# Reading the interface between a minibinder and a DinB family protein

Our target is a DinB family protein from Mucilaginibacter yixingensis: MKTSLLEEDLGEVIPIFIPMNKLIDTLIKTRQKLIAGIDDLNAEQLNHIPQGFKNNIIWNLAHLVSAQQGLCYLRANAPMRVTAQMREEYAPGTKPERFIGDEEITEIKELLISTLHQLQADLDSNYFAGYTSWVNRHDIELNNVNDVLCYLPFHEGLHADRIAVYKKLITEI

We start from this 64-residue minibinder: SYFDLLDIDEAELPAELRRRFRRGLRDDGNDPMAYALRIGLRAAGYSPAEQRYYVRQLRRMRRR

Backbone model:
Amino acid sequence: MKTSLLEEDLGEVIPIFIPMNKLIDTLIKTRQKLIAGIDDLNAEQLNHIPQGFKNNIIWNLAHLVSAQQGLCYLRANAPMRVTAQMREEYAPGTKPERFIGDEEITEIKELLISTLHQLQADLDSNYFAGYTSWVNRHDIELNNVNDVLCYLPFHEGLHADRIAVYKKLITEI
Amino acid sequence: SYFDLLDIDEAELPAELRRRFRRGLRDDGNDPMAYALRIGLRAAGYSPAEQRYYVRQLRRMRRR
Repeated sequence: MKTSLLEEDLGEVIPIFIPMNKLIDTLIKTRQKLIAGIDDLNAEQLNHIPQGFKNNIIWNLAHLVSAQQGLCYLRANAPMRVTAQMREEYAPGTKPERFIGDEEITEIKELLISTLHQLQADLDSNYFAGYTSWVNRHDIELNNVNDVLCYLPFHEGLHADRIAVYKKLITEI
Repeated sequence: SYFDLLDIDEAELPAELRRRFRRGLRDDGNDPMAYALRIGLRAAGYSPAEQRYYVRQLRRMRRR
């Protein structure tokens, strides 16, 4: 009496094995496209807070780095791979409080890519074994780092879409 | 709403952009999280079947 009741569901729920290294490569490609999409903007435009809004393009880029460190590393009780300043200045609930110059913009772009390469290495070494379950502000349960990997494309898409909105507002005046 | 997720005042958006977002949301059953997830996955080259898989996983995680 051992019958799978889910066999009829094959057309909608086909298990798609996406290896962890392929998922990280995909996130890197998404971030590369995001960086390329703002490559024509100067520091003044990247720092501009559109009228009626609370942050800017460069904050959203840095926030992707900061949030990924919190989601993966802080919640695993593991040392982060960015400075405390990078985490704290761009953590959830923060806002731009200073002008970010060209050198720091370059560092943020580099961190967007390097932190995902480091994430892959740390996944390979079981760095997140101490992950502590929690529920985020969107009511999503995150019980381990694999849950975070499933969540990250949503978080990346949300901030990428906000950046696209800001770019349209800035370039269409 | 999706605009709440974006932390954007909908009234500040050009009408064309608002219509585009609302059309995309309807295509995803007016689920803002599913819509945002598919935008990210599509940019990364995921197939529609792969996108549906990740949408299902995210929905399962958003219980309670």

The site centres on a target helix carrying Pro153, Phe154, Leu158 and Asp161, with a strand around Ile140 and a loop around Phe53 nearby. All structures and outcomes here are computed predictions, not measurements. Each trial mutates the parent sequence, our best design so far.

## A36G and L58Y

For the A36G, L58Y variant, predicted affinity falls relative to the parent sequence. Binder Ala36 and Leu58 both rest on target Phe154 beforehand, but the variant has no reliable pose to inspect. Glycine may loosen the binder's third helix.

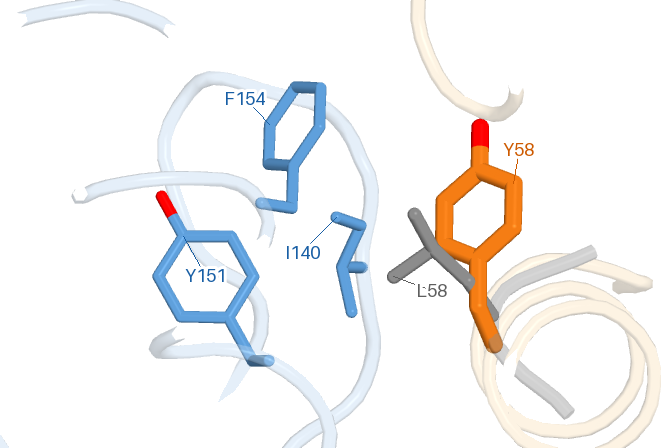
L58Y with target Ile140, Tyr151 and Phe154, showing the old side chain in gray, the new in orange and the target in blue. The close-ups each come from a single predicted structure, whose polar contacts are dashed; a bond that most other predictions lack is treated as absent in the text.

## I39V and L58Y

Next come I39V and L58Y, whose predicted effect is roughly neutral. The binder shifts, and its Val39 settles against target Gly157 and Asp161. Binder Tyr58 keeps target Phe154 but trades Ile140 and Tyr151 for Pro15. So tyrosine can be accommodated here, at least alongside Val39.

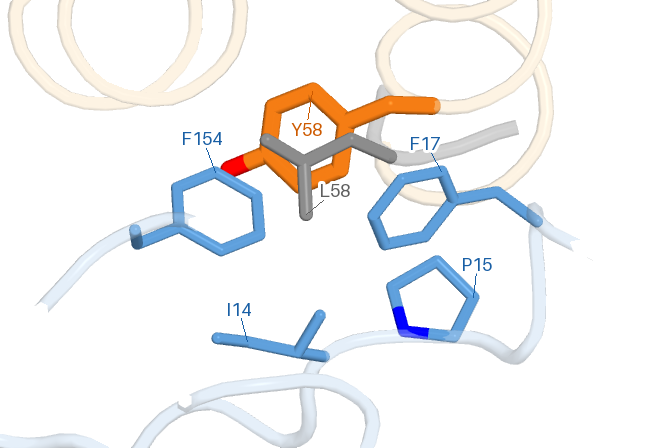
L58Y with target Ile14, Pro15, Phe17 and Phe154, the old binder overlaid on the new pose.

## Y2Q and I39V

With Y2Q and I39V in place, the model suggests the binder holds the target less well. Binder Tyr2 covers target Leu158 and hydrogen-bonds to Asp161, whereas glutamine finds no lasting partner. Since Val39 is tolerated in the previous trial, the missing ring is the likelier cause.

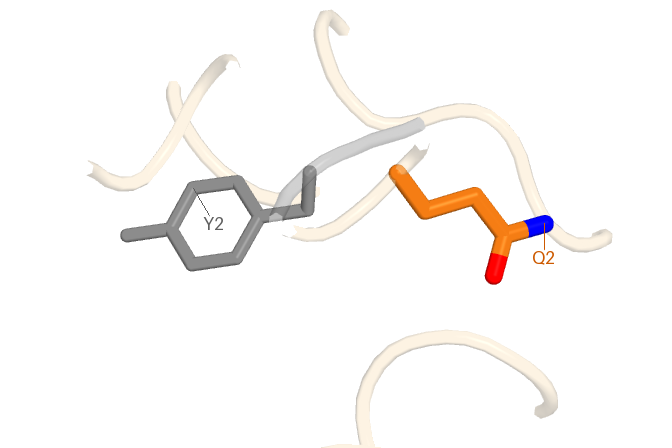
Y2Q, the old binder overlaid on the new pose, with no target residue near enough to draw.

## F21Y and Y54F

Together, F21Y and Y54F improve predicted binding. Binder Tyr21 still lies against target Asp161 and Val165, and its hydroxyl adds a hydrogen bond to Asp161. Binder Phe54 keeps target Ile18, Leu23 and Cys150 and adds Pro153, a largely nonpolar patch. Either change could be responsible, and both enter the parent sequence.

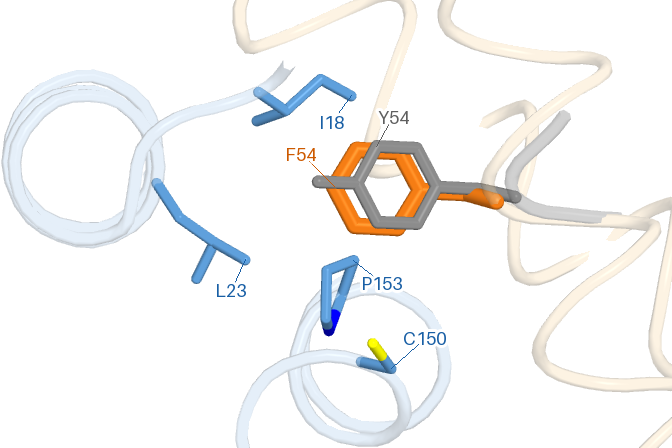
Y54F with target Ile18, Leu23, Cys150 and Pro153.

## L41Q and R62Y

The bottom line on L41Q and R62Y is that predicted binding hardly changes. Binder position 41 lets go of target Pro153, while Tyr62 adds target Asp139 to the arginine's Ile140 contact. Gains and losses may cancel as the pose shifts, and the parent stays.

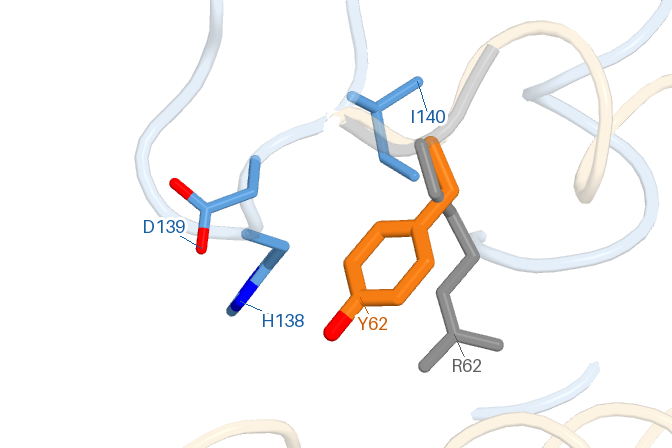
R62Y with target His138, Asp139 and Ile140.

## L6D and L17Q

Checked computationally, L6D with L17Q looks like a major downgrade. Binder Leu6 lies against target Leu158, Asp161 and Arg162; aspartate instead hydrogen-bonds to target Tyr151 in a different pose. Binder position 17 also loses target Lys168. A carboxylate plausibly fits badly between a leucine and another acid.

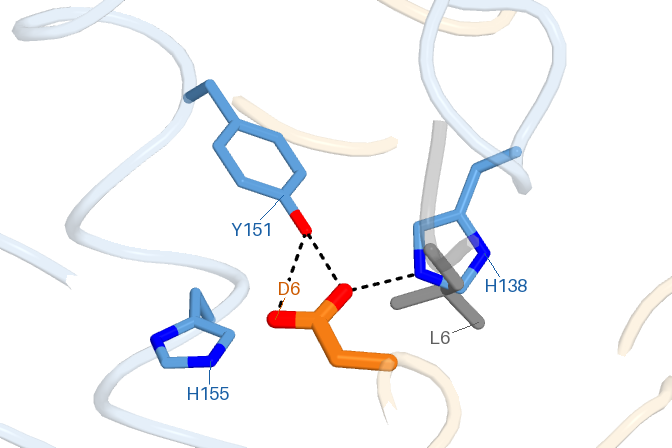
L6D with target His138, Tyr151 and His155, the old binder overlaid on the new pose.

## L5M and L6V

For the L5M, L6V variant, predicted affinity rises sharply. Binder position 5 moves from target Phe154 and Leu158 to His138, while Val6 retains only the backbone hydrogen bond to target Arg162. The binder's following loop gains hydrogen bonds to target Gln51 and Gly52, so the benefit may come from the shifted pose. Both mutations carry forward.

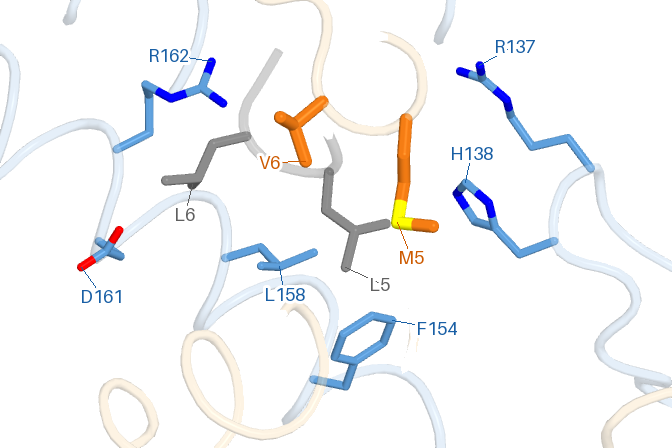
L5M and L6V with target His138, Phe154, Leu158, Asp161 and Arg162.

## Y46T and M61H

Y46T and M61H have a strongly unfavorable predicted effect. Binder Tyr46 touches target Thr26 and Pro153 and hydrogen-bonds to the Leu23 backbone; the shorter threonine only grazes Thr26. Binder His61 gains a hydrogen bond to target Asp147 but loses methionine's contact with Ile140. Lost packing at either position could explain it.

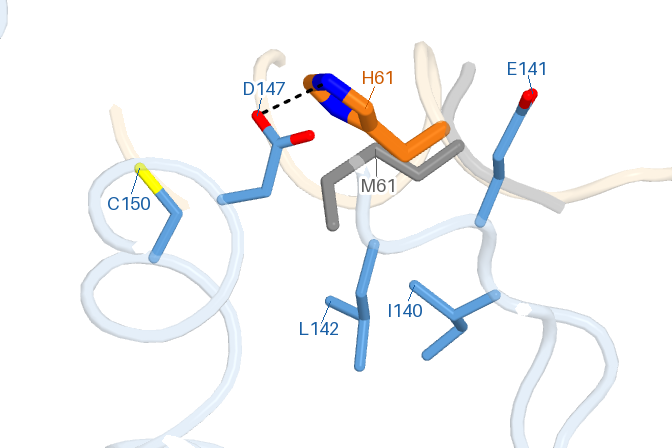
M61H with target Ile140, Glu141, Leu142, Asp147 and Cys150.

## E12Q and M61N

With E12Q and M61N, the binder is expected to hold on far less well. Binder position 12 exchanges its backbone bond to target Gln51 for contact with Gly52. Binder Asn61 hydrogen-bonds to target Glu141 and Asp147, but again Ile140 is abandoned. Polar bonds seem a poor replacement for methionine's nonpolar reach.

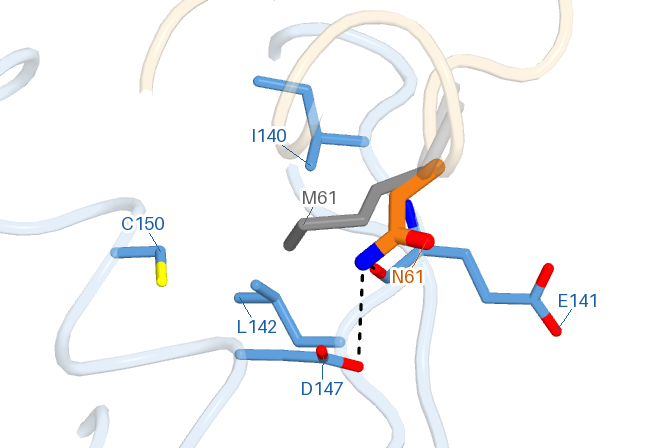
M61N with target Ile140, Glu141, Leu142, Asp147 and Cys150.

## D9E and R62E

D9E and R62E weaken predicted binding. Binder position 9 loses its backbone bond to target Gly52. Binder Arg62 hydrogen-bonds to the target's His138 backbone and touches Asp139, whereas glutamate scarcely engages, perhaps repelled by that aspartate.

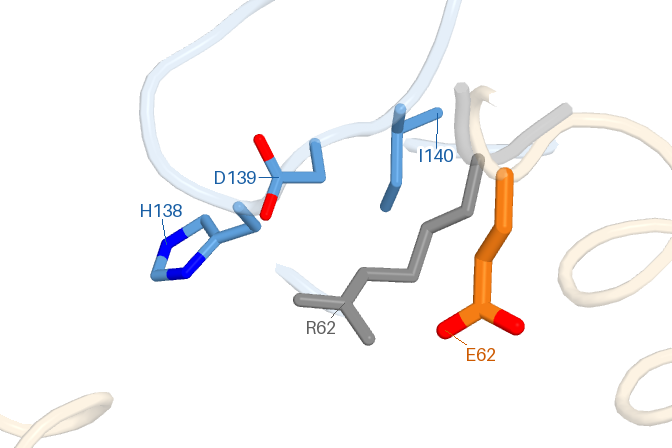
R62E with target His138, Asp139 and Ile140.

## A36K and E50I

The verdict on A36K and E50I is poorer predicted binding. Binder Lys36 keeps target Phe154, adds Leu158 and hydrogen-bonds to His138. Binder position 50 loses its salt bridge to target Lys22 and most contact with Ile18. That loss, or a charge against a nonpolar surface, may outweigh the gains.

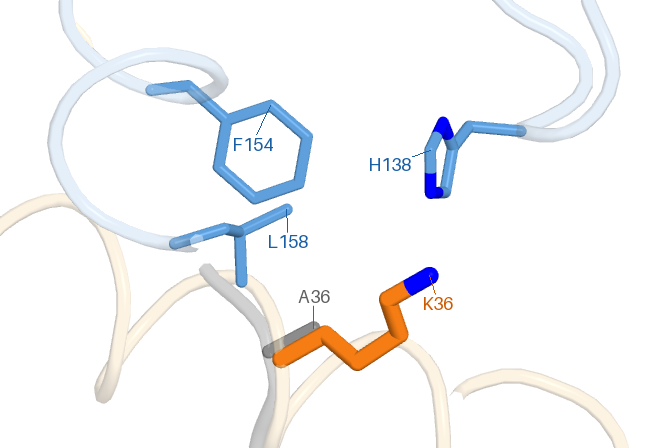
A36K with target His138, Phe154 and Leu158.

## I39H and Q57W

In the model, I39H with Q57W looks like a large step down. Binder His39 adds a hydrogen bond to target Asp161. Binder Trp57 extends from glutamine's partner, target Cys150, across Ile140, Leu142, Asp147 and Tyr151. These local gains don't explain the result, though the added bulk may force the shift in pose.

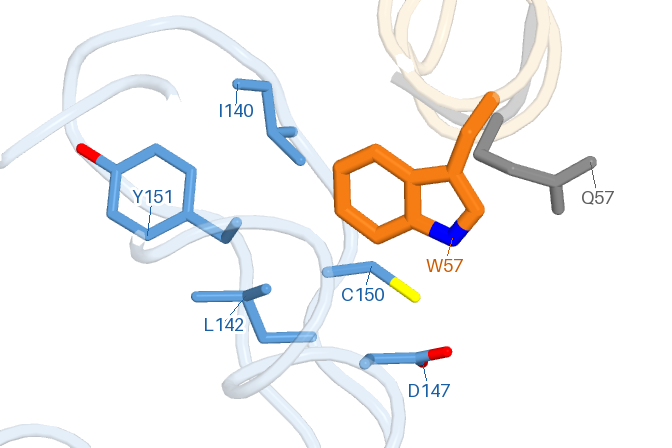
Q57W with target Ile140, Leu142, Asp147, Cys150 and Tyr151.

## A36Y and M61H

For the A36Y, M61H variant, predicted affinity drops steeply. Binder Tyr36 spreads beyond target Phe154 to Gly157, Leu158 and Asp161, while His61 again gives up target Ile140. Both trials containing histidine here fare badly, so we cannot single out the tyrosine.

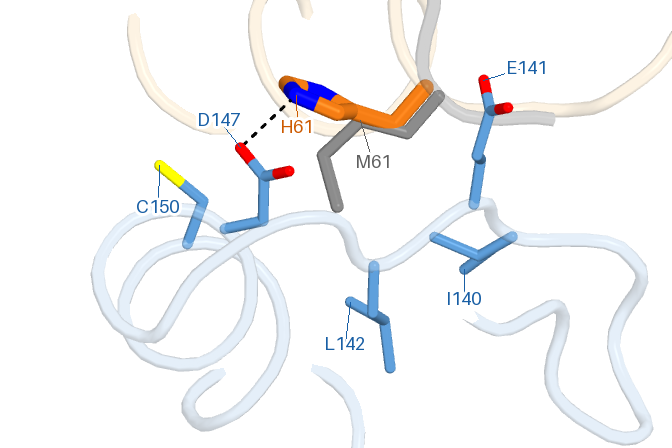
M61H with target Ile140, Glu141, Leu142, Asp147 and Cys150.

## V6L and G40P

The computed effect of V6L and G40P is favorable. Restored binder Leu6 regains target Leu158 and Asp161. Where binder Gly40 only brushes the surface, proline nestles against target Thr30, Pro153 and Gly157, plausibly filling a gap. The hydrogen bonds to target Gln51 and Gly52 disappear, so they look dispensable. Both mutations join the parent sequence.

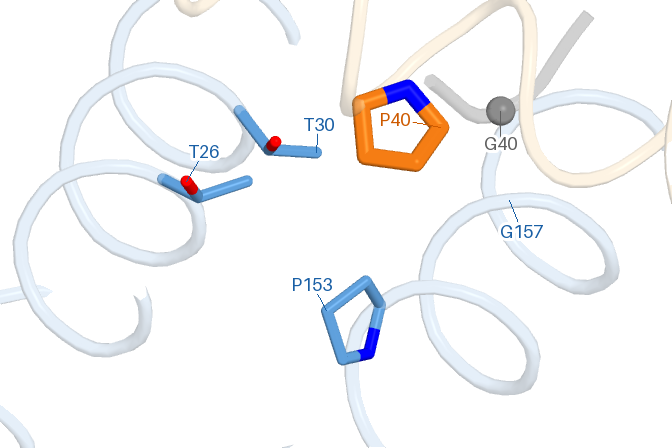
G40P with target Thr26, Thr30, Pro153 and Gly157, the old binder overlaid on the new pose.

## M5F and L37N

With M5F and L37N, the binder is predicted to bind much worse. Binder Met5, now against target Phe154 and Leu158, becomes a ring that trades Leu158 for His138. Binder position 37 keeps target Phe154 but loses Pro153. A rigid ring or a polar amide may suit this greasy patch poorly.

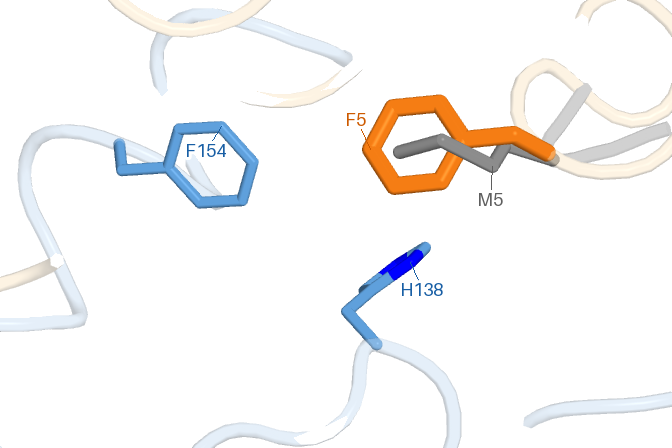
M5F with target His138 and Phe154, the old binder overlaid on the new pose.

## R38N and R64V

R38N and R64V reduce predicted binding. Binder Arg38 forms a salt bridge with target Asp161, which the short, neutral asparagine cannot replace. Binder Arg64 only skims target Glu141 and valine makes no steady contact, so the lost bridge is the likelier cost.

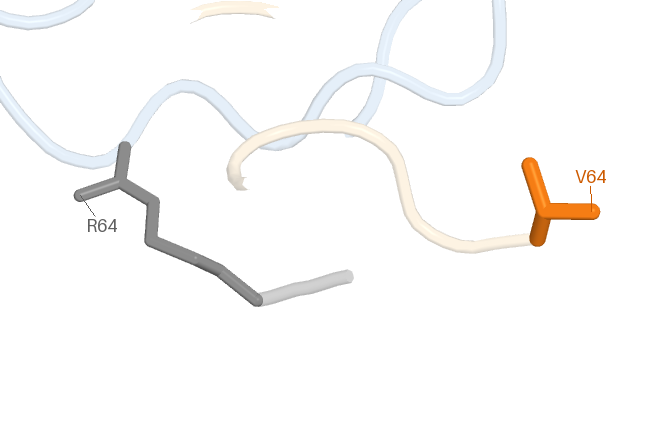
R64V, the old binder overlaid on the new pose, with no target residue near enough to draw.

## P40T and M61N

For P40T and M61N, the upshot is weaker predicted binding. Binder Thr40 stays by target Thr30, Pro153 and Gly157, adding hydrogen bonds. Binder Asn61 leaves target Ile140, Glu141, Asp147 and Cys150 for Pro15 and Ile16. Once more, removing the methionine is a plausible cause.

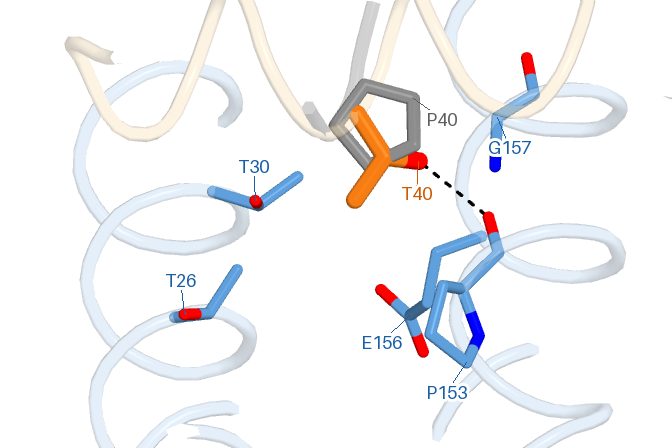
P40T with target Thr26, Thr30, Pro153, Glu156 and Gly157.

## L6K and D7Q

Modelled together, L6K and D7Q look like a substantial downgrade. Binder Lys6 gains a salt bridge to target Asp161, but loses Leu158 and sits near the like charge of Arg162. Binder position 7 forfeits its salt bridge to target Lys54. With either charge tried at position 6, the design fares badly.

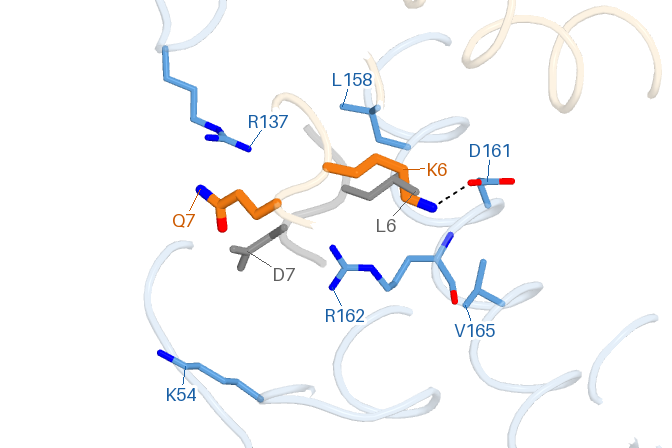
L6K and D7Q with target Lys54, Leu158, Asp161 and Arg162.

## What this target wants

The best design carries L5M, F21Y, G40P and Y54F, has a confidently modelled interface and is predicted to bind far better than the start: SYFDMLDIDEAELPAELRRRYRRGLRDDGNDPMAYALRIPLRAAGYSPAEQRYFVRQLRRMRRR

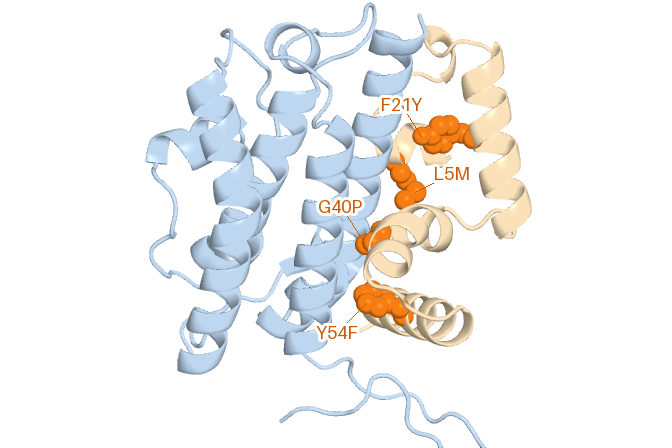
The final complex, target pale blue and binder pale orange, with side chains that differ from the start as orange spheres.

Because mutations come in pairs, individual preferences remain inferences. The predictions favor nonpolar cover for target Pro153, Phe154 and Leu158, supplied by binder Met5, Leu6, Ala36, Leu37, Pro40, Phe54 and Leu58. They favor surrounding target Asp161 with hydrogen-bonding rings and a positive charge: binder Tyr2, Tyr21 and Arg38.

Toward the edges, they favor binder Met61 against target Ile140, binder Tyr46 against target Thr26, and binder Asp7 opposite target Lys54. They disfavor charge at binder position 6, an acid at 62, polar replacements at 37 or 61, and added bulk at 36 or 57. Extra hydrogen bonds seem most useful when the packing around them survives.